An antibody Fv against the YcgL domain-containing protein BFR57_06410

The target, from Idiomarinaceae: MLCDVFKSSKKSDTYLYLPLGSEFDELPEALVNHFGTPQKIMTINLDKRDQLARISVEELKQHLVEPGYYLQLPPQQESML

The starting Fv: VH: QVQLVQSGAEVKKPGSSVKVSCKASGGTLNKGRVSWVRQAPGQGLEWMGWILALSKAANYAQKFQGRVIITADESSNTAYMELNSLKSEDTAVYYCAKRDTSLYSSDGKRRGALLDIWGQGTMVTVSS VL: DIVLTQTPLSLPVSLGDQASISCRSSQSLLDSDGSNLLHWYLQKPGQSPKLLIYKASNRFSGVPDRFSGSGSGTDFTLKISRVEAEDLGVYFCSQNLHGPRFTFGAGTKLELK

Modelled complex:
Amino acid sequence: MLCDVFKSSKKSDTYLYLPLGSEFDELPEALVNHFGTPQKIMTINLDKRDQLARISVEELKQHLVEPGYYLQLPPQQESML
Amino acid sequence: QVQLVQSGAEVKKPGSSVKVSCKASGGTLNKGRVSWVRQAPGQGLEWMGWILALSKAANYAQKFQGRVIITADESSNTAYMELNSLKSEDTAVYYCAKRDTSLYSSDGKRRGALLDIWGQGTMVTVSS
Amino acid sequence: DIVLTQTPLSLPVSLGDQASISCRSSQSLLDSDGSNLLHWYLQKPGQSPKLLIYKASNRFSGVPDRFSGSGSGTDFTLKISRVEAEDLGVYFCSQNLHGPRFTFGAGTKLELK
Repeated sequence: MLCDVFKSSKKSDTYLYLPLGSEFDELPEALVNHFGTPQKIMTINLDKRDQLARISVEELKQHLVEPGYYLQLPPQQESML
Repeated sequence: QVQLVQSGAEVKKPGSSVKVSCKASGGTLNKGRVSWVRQAPGQGLEWMGWILALSKAANYAQKFQGRVIITADESSNTAYMELNSLKSEDTAVYYCAKRDTSLYSSDGKRRGALLDIWGQGTMVTVSS
Repeated sequence: DIVLTQTPLSLPVSLGDQASISCRSSQSLLDSDGSNLLHWYLQKPGQSPKLLIYKASNRFSGVPDRFSGSGSGTDFTLKISRVEAEDLGVYFCSQNLHGPRFTFGAGTKLELK
């Protein structure tokens, strides 16, 4: 399974994974509005890997089938000052 | 506009398999999903699954999970649906369908996944 | 899965009549952007289905303005203001709220009295 990775223009450390050939206008509009203009950063062949930095390939493939994307948010941190 | 041309009608025996082809012309299968939908005689439409030709990602309706295999060959611009362990209840017209991606890029609005391009259908008859 | 219930299953009409077809969903089809992911198809005898209305109320390209869709959430209606012979066939509602996974209503056959 080939997968594209995009970086958010609006949100720091926010990435979107889409199966190759999928299009942004198929995504929920709220997601697209918050993500902003996508910048493609790479294409990954998921059949040649078992693990990514923050998710297993098996788990990622499940998201790419349903709902059809994986949105990777930055780790939640309370910056209480 | 993309056109979808399917393989010809088939007569099959129970317990066998069928593989229906869906070839695109006037465009590519490499953008957007190709769905398979069937219609038993005198009945409604039943979605079977989809494929993304480039990624090879596929999803199936629960009813067909384990019996259906949807594939694509990007070099021949063709999608395939194989249904195994055929029963008489699988007698139906089988359609491939997809969204025309060229129409959605021009108006700037989100339209979601739709099925506005359909193949002509392939009749599969399962009889003893 | 989301179930779509169409009424009536058969709708006999005379040419020039107004026709109205209902589709009810087991779950709200309202997406986060305020649009309803409910679509209408027409299948004429011996033909493949064709898209008529998308997102409840938007006419697809080339669809005459005598077709109109309305409704929100769980209750949707397709109306034909003046039925013509070319409008005869089976009408299906469809939904894809959870991505490219579709379900269809059982269909409404629009036929001459």

The site comprised a loop around target Pro19 to Glu23, an acidic, partly helical stretch bearing Asp25, Glu26 and Glu29, and a neighboring patch formed by Met1 and Leu64 to Gly68. At the start, CDR-H2 lay against the loop and Val65, VH Arg33 and VH Arg99 paired with target acids, and VL Arg101 paired with Glu66.

Binder residues carry the prefix VH or VL and are numbered sequentially along each chain; unprefixed residues belong to the target. All structures and binding effects were model predictions, and experiments might show otherwise.

The first mutant, VL p.Pro100Tyr, was computed to be favorable and became the current lead. The CDR-L3 proline had only grazed Pro67, whereas tyrosine rested against Glu26, as VH Arg99 now also did. The longer side chain probably reached surface that proline could not cover.

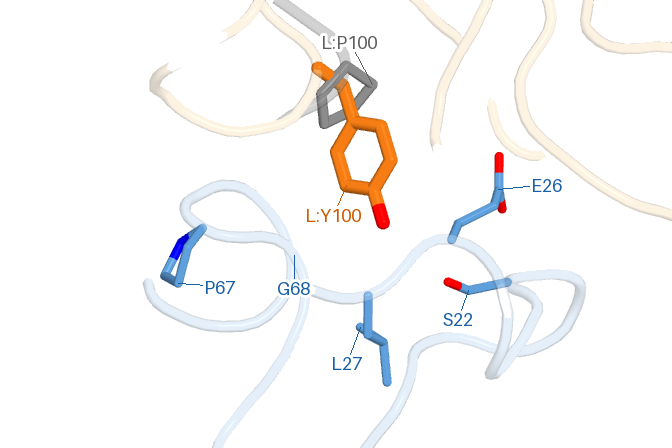
VL p.Pro100Tyr near target Glu26, Pro67 and Gly68, with the old side chain gray, the new one orange and target residues blue. Throughout, dashed lines are the polar contacts of just the one model drawn; only those that persist from model to model count as bonds in the text.

VH p.Thr101His was computed to be neutral and was not kept. Threonine and histidine both lay against Glu23 from CDR-H3, so the ring found no new partner.

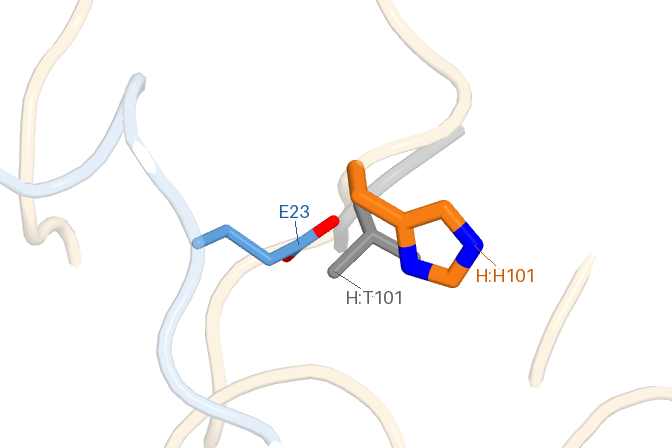
VH p.Thr101His beside target Glu23.

The pair VH p.Leu52Ser + VL p.Arg101Glu was computed to be strongly unfavorable. The leucine had covered Pro19, Gly21 and Ser22, and the arginine had formed a salt bridge with Glu66. The mutant could not be placed reliably. Lost nonpolar contact and repulsion from Glu66 were both plausible causes.

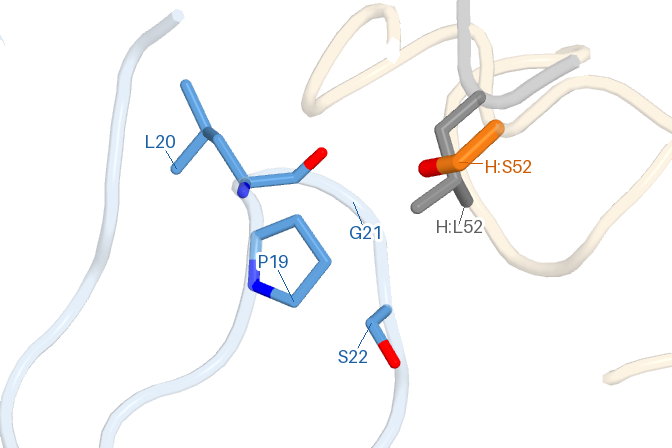
VH p.Leu52Ser laid onto the earlier pose, with target Pro19 to Ser22.

For VH p.Ser55Gly the computed effect was neutral, and the current lead stood. In CDR-H2, glycine gave up serine's packing against Pro19 and Leu20 and its side-chain hydrogen bond, but kept the main-chain bond to Leu20 and added another to Leu2. CDR-H3 contacts with Glu23 and Glu29 also lapsed. Backbone pairing may have offset these losses.

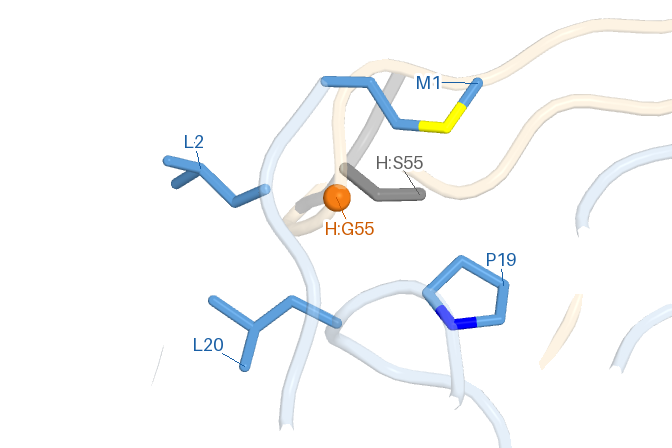
VH p.Ser55Gly with target Leu2, Pro19 and Leu20.

VH p.Ala57Ser + VH p.Ala113Glu was computed to be highly unfavorable. VH Ala57 had touched Met1 and VH Ala113 had skimmed Glu26, but the mutant yielded no dependable complex. A hydroxyl at a hydrophobic patch or a carboxylate beside a target acid could have been responsible.

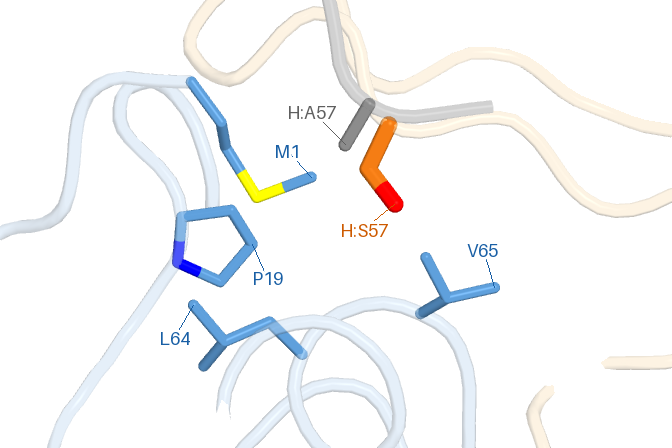
VH p.Ala57Ser superimposed on the earlier pose, with target Met1, Pro19, Leu64 and Val65.

VH p.Ala57Trp + VL p.Ser32Phe, computed to be favorable, became the current lead. Where alanine had reached only Met1, tryptophan also covered Pro19, Leu64 and Val65. In CDR-L1, a serine at the fringe of Ala30 gave way to a phenylalanine against Pro28 and Leu81. Nearby contacts shifted, with VH Trp50 leaving Val65 and VL His98 meeting Glu66. Both rings plausibly buried nonpolar surface, though their contributions could not be separated.

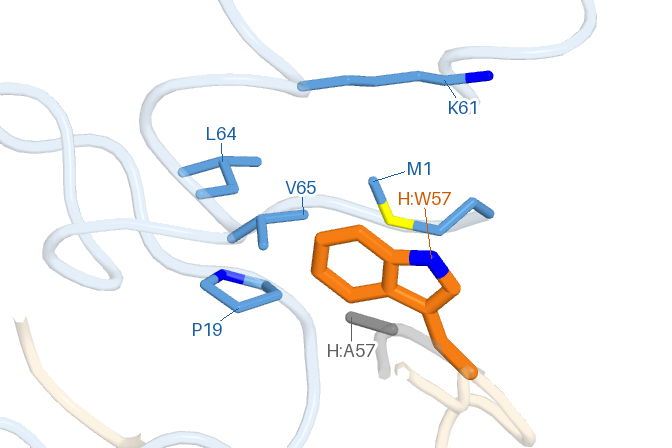
VH p.Ala57Trp among target Met1, Pro19, Leu64 and Val65.

The combination VH p.Ser55Leu + VH p.Ala113His + VL p.His98Ile was computed to be strongly unfavorable. The serine had hydrogen-bonded to the Leu20 backbone, the alanine had bordered Glu26, and the histidine had leaned on Glu66. With no trustworthy placement of the mutant, crowding at the formerly small residues remained a conjecture.

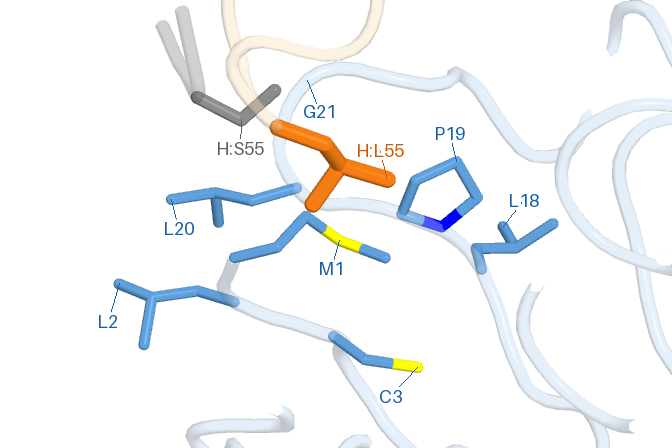
VH p.Ser55Leu laid onto the earlier pose, near target Leu2, Pro19 and Leu20.

Tried again on the current lead, VH p.Thr101His was computed to be favorable and was kept. Threonine by now made only glancing contact with Glu23, while histidine packed against Glu23 and Glu26 and hydrogen-bonded to Asp25 and Glu26. Imidazole, with a flat face and polar nitrogens, suited this acidic cluster. The intervening aromatic substitutions had perhaps shifted the Fv enough to bring these partners within reach.

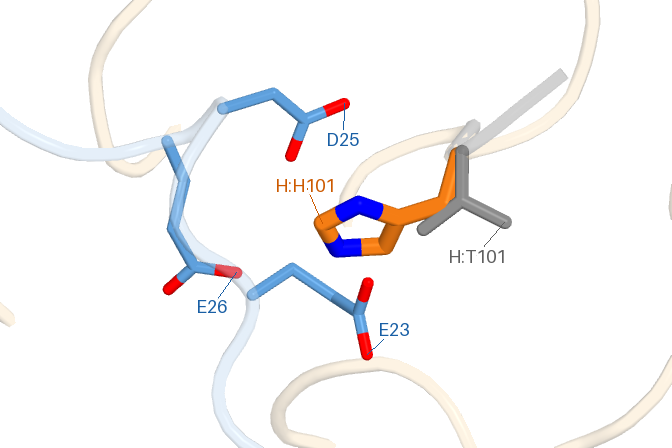
VH p.Thr101His with target Glu23, Asp25 and Glu26.

VH p.Lys56Arg + VH p.Gly108Ser + VL p.Ser35Lys was computed to be very unfavorable. None of the original residues had held a steady target contact, and neither did the new arginine. The new serine brushed Asp25, the new lysine formed a salt bridge with Glu29, and VL Asp33 gained hydrogen bonds to the target backbone. These contacts did not explain the result.

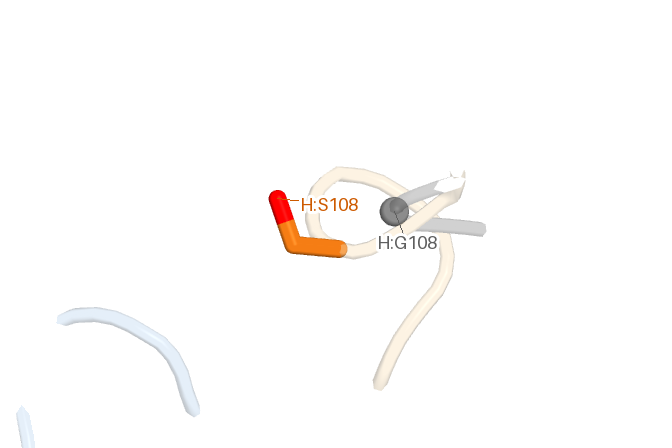
VH p.Gly108Ser, with no target residue close enough to be drawn.

On its own, VH p.Leu52Phe was computed to be strongly unfavorable. Phenylalanine met Pro19, Gly21 and Ser22 just as leucine had, but VH Arg33 lost its hydrogen bonds to Ser22 and the Leu64 backbone, and VH Leu54 left Gly21. The larger ring apparently displaced its neighbors without reaching anything new.

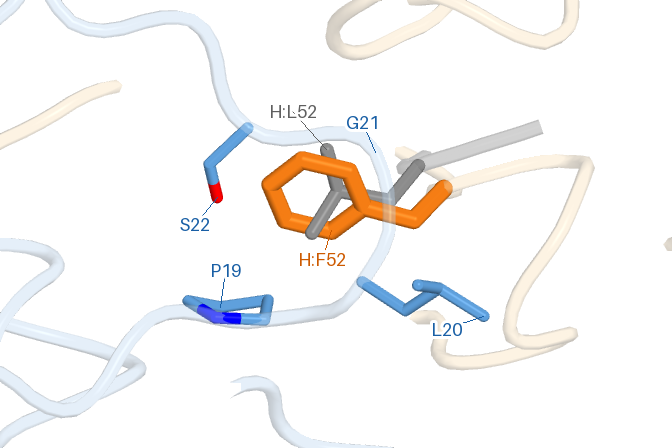
VH p.Leu52Phe against target Pro19 to Ser22.

VH p.Arg33Pro + VH p.Leu52Phe + VL p.Leu30Val was likewise computed to be strongly unfavorable. In CDR-H1, proline scarcely reached Glu26 and could not replace arginine's salt bridge there or its hydrogen bonds to Ser22 and Leu64. Phenylalanine kept leucine's partners, and VL position 30 stayed off the target. Because the phenylalanine had been so costly alone, the penalty could not be assigned to proline.

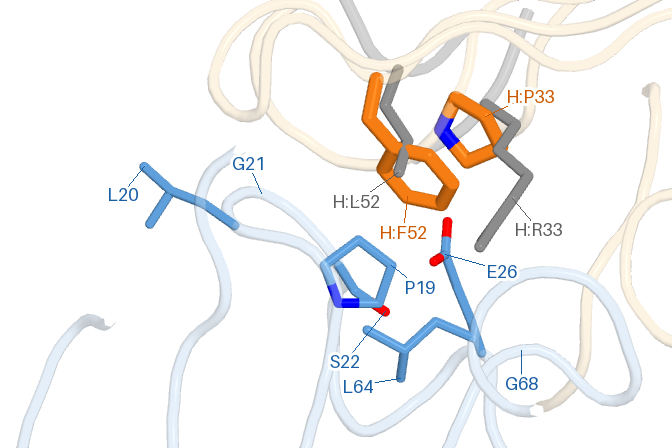
VH p.Arg33Pro + VH p.Leu52Phe with target Pro19, Ser22, Glu26 and Leu64.

With VH p.Arg33Tyr + VH p.Arg99Ser + VH p.Arg111His, the computed effect was highly unfavorable. VH Arg33 had paired with Glu26 and VH Arg99 with Asp25, while VH Arg111 had bonded to the Asp25 backbone and lain along Glu29 and Val32. No reliable binding geometry emerged. Removing so much positive charge opposite an acidic surface was a likely cause.

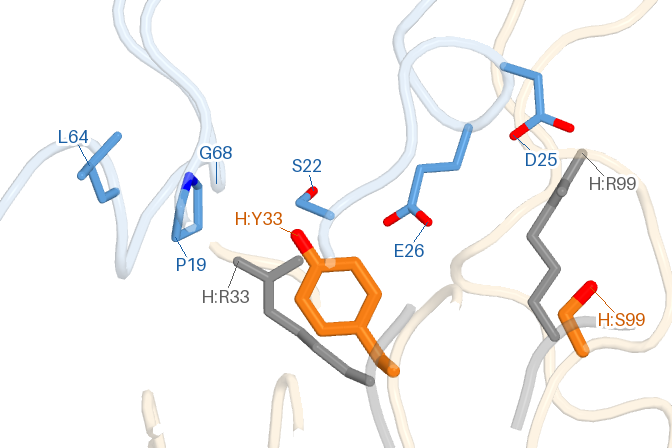
VH p.Arg33Tyr + VH p.Arg99Ser superimposed on the earlier pose, with target Ser22, Asp25, Glu26 and Leu64.

VH p.Gly32Ala + VH p.Asn59Ser + VH p.Arg99Ile was computed to be very unfavorable. Alanine lost glycine's main-chain hydrogen bond to Gly21, and serine largely withdrew from Val65. Isoleucine still touched Glu26 but lacked arginine's salt bridge and hydrogen bond to Asp25. Any of these losses could have mattered, and new contacts by VH Trp50 and VH Trp57 evidently did not compensate.

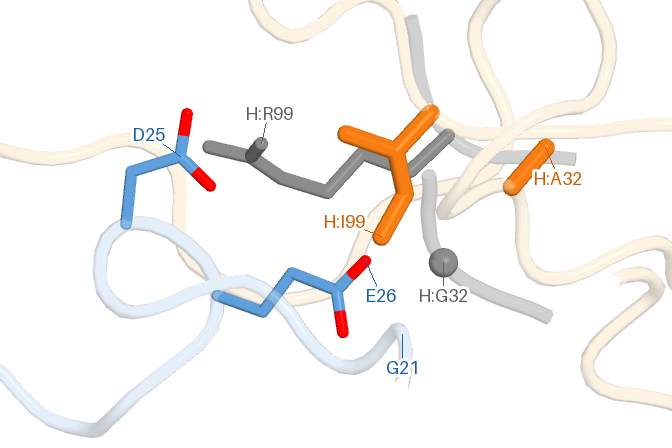
VH p.Gly32Ala + VH p.Arg99Ile with target Gly21, Asp25 and Glu26.

VH p.Gly108Ser + VL p.Asp33Gly + VL p.Leu37Ile was computed to be favorable and became the current lead. The new residues touched little: serine brushed Asp25, glycine retained only a trace of aspartate's contact with Ala30, and VL position 37 remained off the target. However, VL Phe32 settled against Ala30 and Leu31, and VH Ala113 gained a main-chain hydrogen bond with Glu26, although VH Arg33 lost its salt bridge to that residue. Removing a carboxylate near Glu29 may have allowed a closer approach, but no mutant isolated that change.

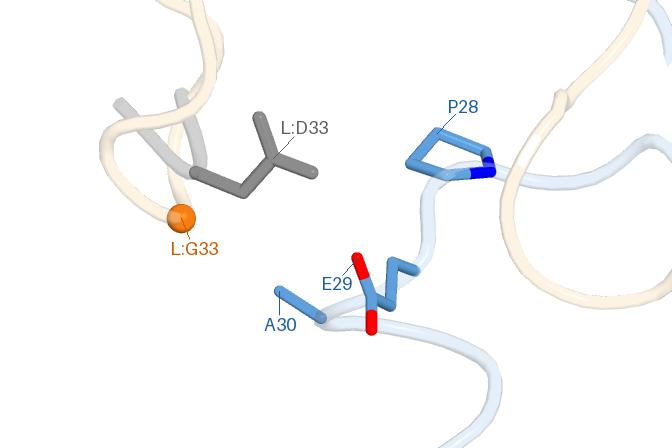
VL p.Asp33Gly beside target Pro28, Glu29 and Ala30.

VL p.Ser35Ala was computed to make little difference and was not retained. Neither side chain engaged the target steadily, so the hydroxyl seemed dispensable.

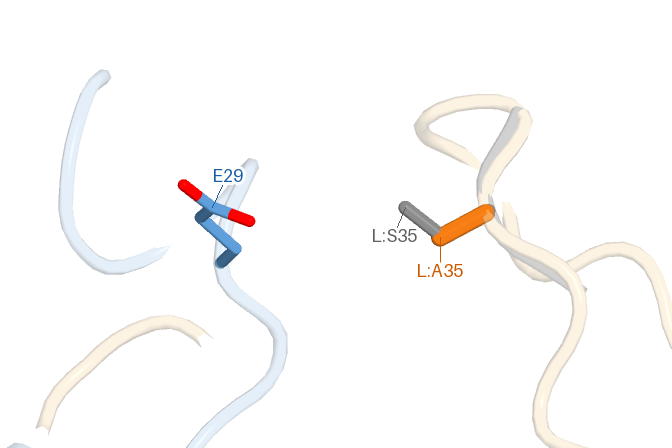
VL p.Ser35Ala near target Glu29.

For VL p.Asp31Met the computed outcome was neutral, leaving the current lead unchanged. Methionine packed against Pro28, which aspartate had only grazed, but VL Phe32 came away from Pro28, Ala30 and Leu31. One hydrophobic contact appeared to have been traded for another.

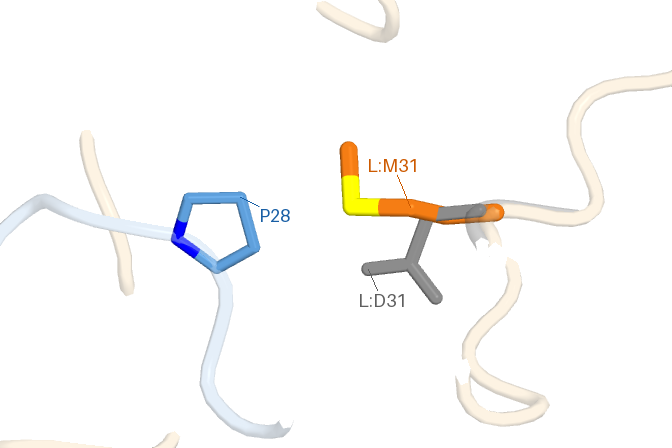
VL p.Asp31Met beside target Pro28.

VH p.Arg99Lys + VL p.Asp31Lys was computed to be unfavorable. VH Lys99 preserved the salt bridge and hydrogen bond to Asp25 but not the packing against Glu26, while VL Lys31 moved onto Pro28. VH Arg33 regained Glu26 but left Ser22, and VH His101 lost its hydrogen bond to Glu26. Charge alone may not have reproduced arginine's fit, though either substitution could have disturbed the network.

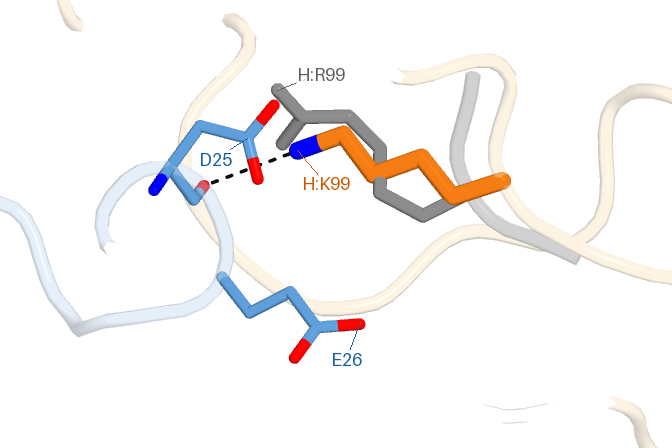
VH p.Arg99Lys with target Asp25 and Glu26.

VH p.Asn30Ser + VH p.His101Tyr + VL p.Tyr100Lys was computed to be strongly unfavorable. VH position 30 stayed at the margin of Gly21. VH Tyr101 kept histidine's contacts with Glu23 and Glu26 but lost the hydrogen bond to Asp25. VL Lys100, despite its charge, hardly reached Glu26, where tyrosine had hydrogen-bonded and packed while also covering Gly68. The lost fit around Asp25 and Glu26 was a plausible cause.

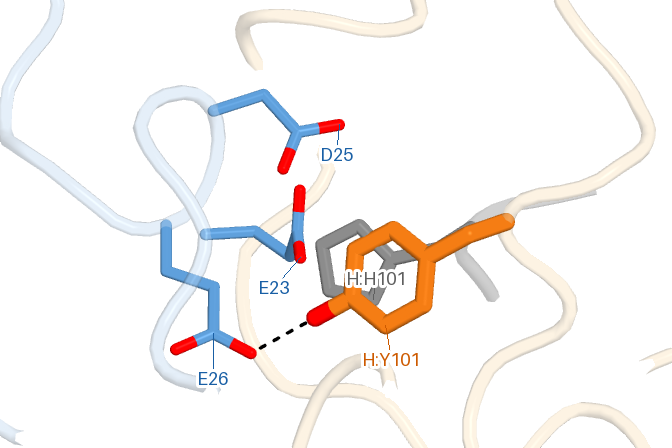
VH p.His101Tyr with target Glu23, Asp25 and Glu26.

The best design overall carried VH p.Ala57Trp + VH p.Thr101His + VH p.Gly108Ser + VL p.Ser32Phe + VL p.Asp33Gly + VL p.Leu37Ile + VL p.Pro100Tyr. It was computed to be far more favorable than the starting Fv, and its interface was predicted with confidence.

Its sequence: VH: QVQLVQSGAEVKKPGSSVKVSCKASGGTLNKGRVSWVRQAPGQGLEWMGWILALSKWANYAQKFQGRVIITADESSNTAYMELNSLKSEDTAVYYCAKRDHSLYSSDSKRRGALLDIWGQGTMVTVSS VL: DIVLTQTPLSLPVSLGDQASISCRSSQSLLDFGGSNILHWYLQKPGQSPKLLIYKASNRFSGVPDRFSGSGSGTDFTLKISRVEAEDLGVYFCSQNLHGYRFTFGAGTKLELK

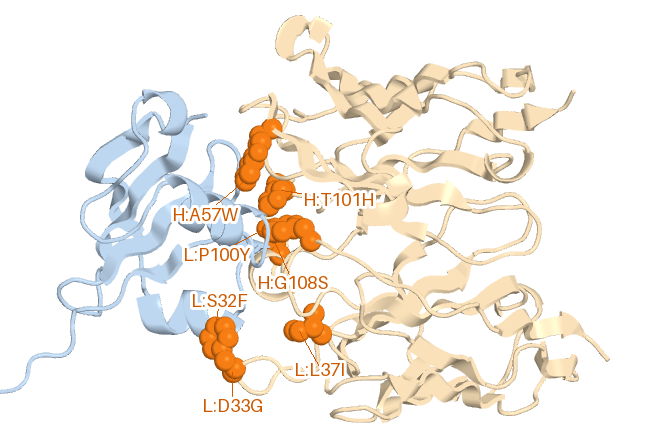
The whole final complex, with the target pale blue, the binder pale orange and side chains that differ from the start as orange spheres.

The predictions favored a binder that met target Glu23, Asp25 and Glu26 with well-fitted hydrogen-bond donors and positive charge, supplied by VH Arg99, VH His101 and VL Tyr100. VH Arg33 bridged Ser22 and Leu64, while VL Lys55 and VL Arg101 paired with Glu29 and Glu66. The nonpolar patches were best served by aromatic rings, introduced together: VH Trp57 over Met1, Pro19, Leu64 and Val65, and VL Phe32 over Pro28, Ala30 and Leu31. Along Pro19 to Ser22, the favored arrangement was leucine at VH 52, with small residues at VH 32 and VH 55 bonding to the target backbone.

The predictions argued against phenylalanine at VH 52. Less directly, since the evidence came from combined substitutions, they also disfavored removing interface arginines, placing carboxylates opposite target acids, enlarging VH Ala113, and adding lysines on the strength of charge alone.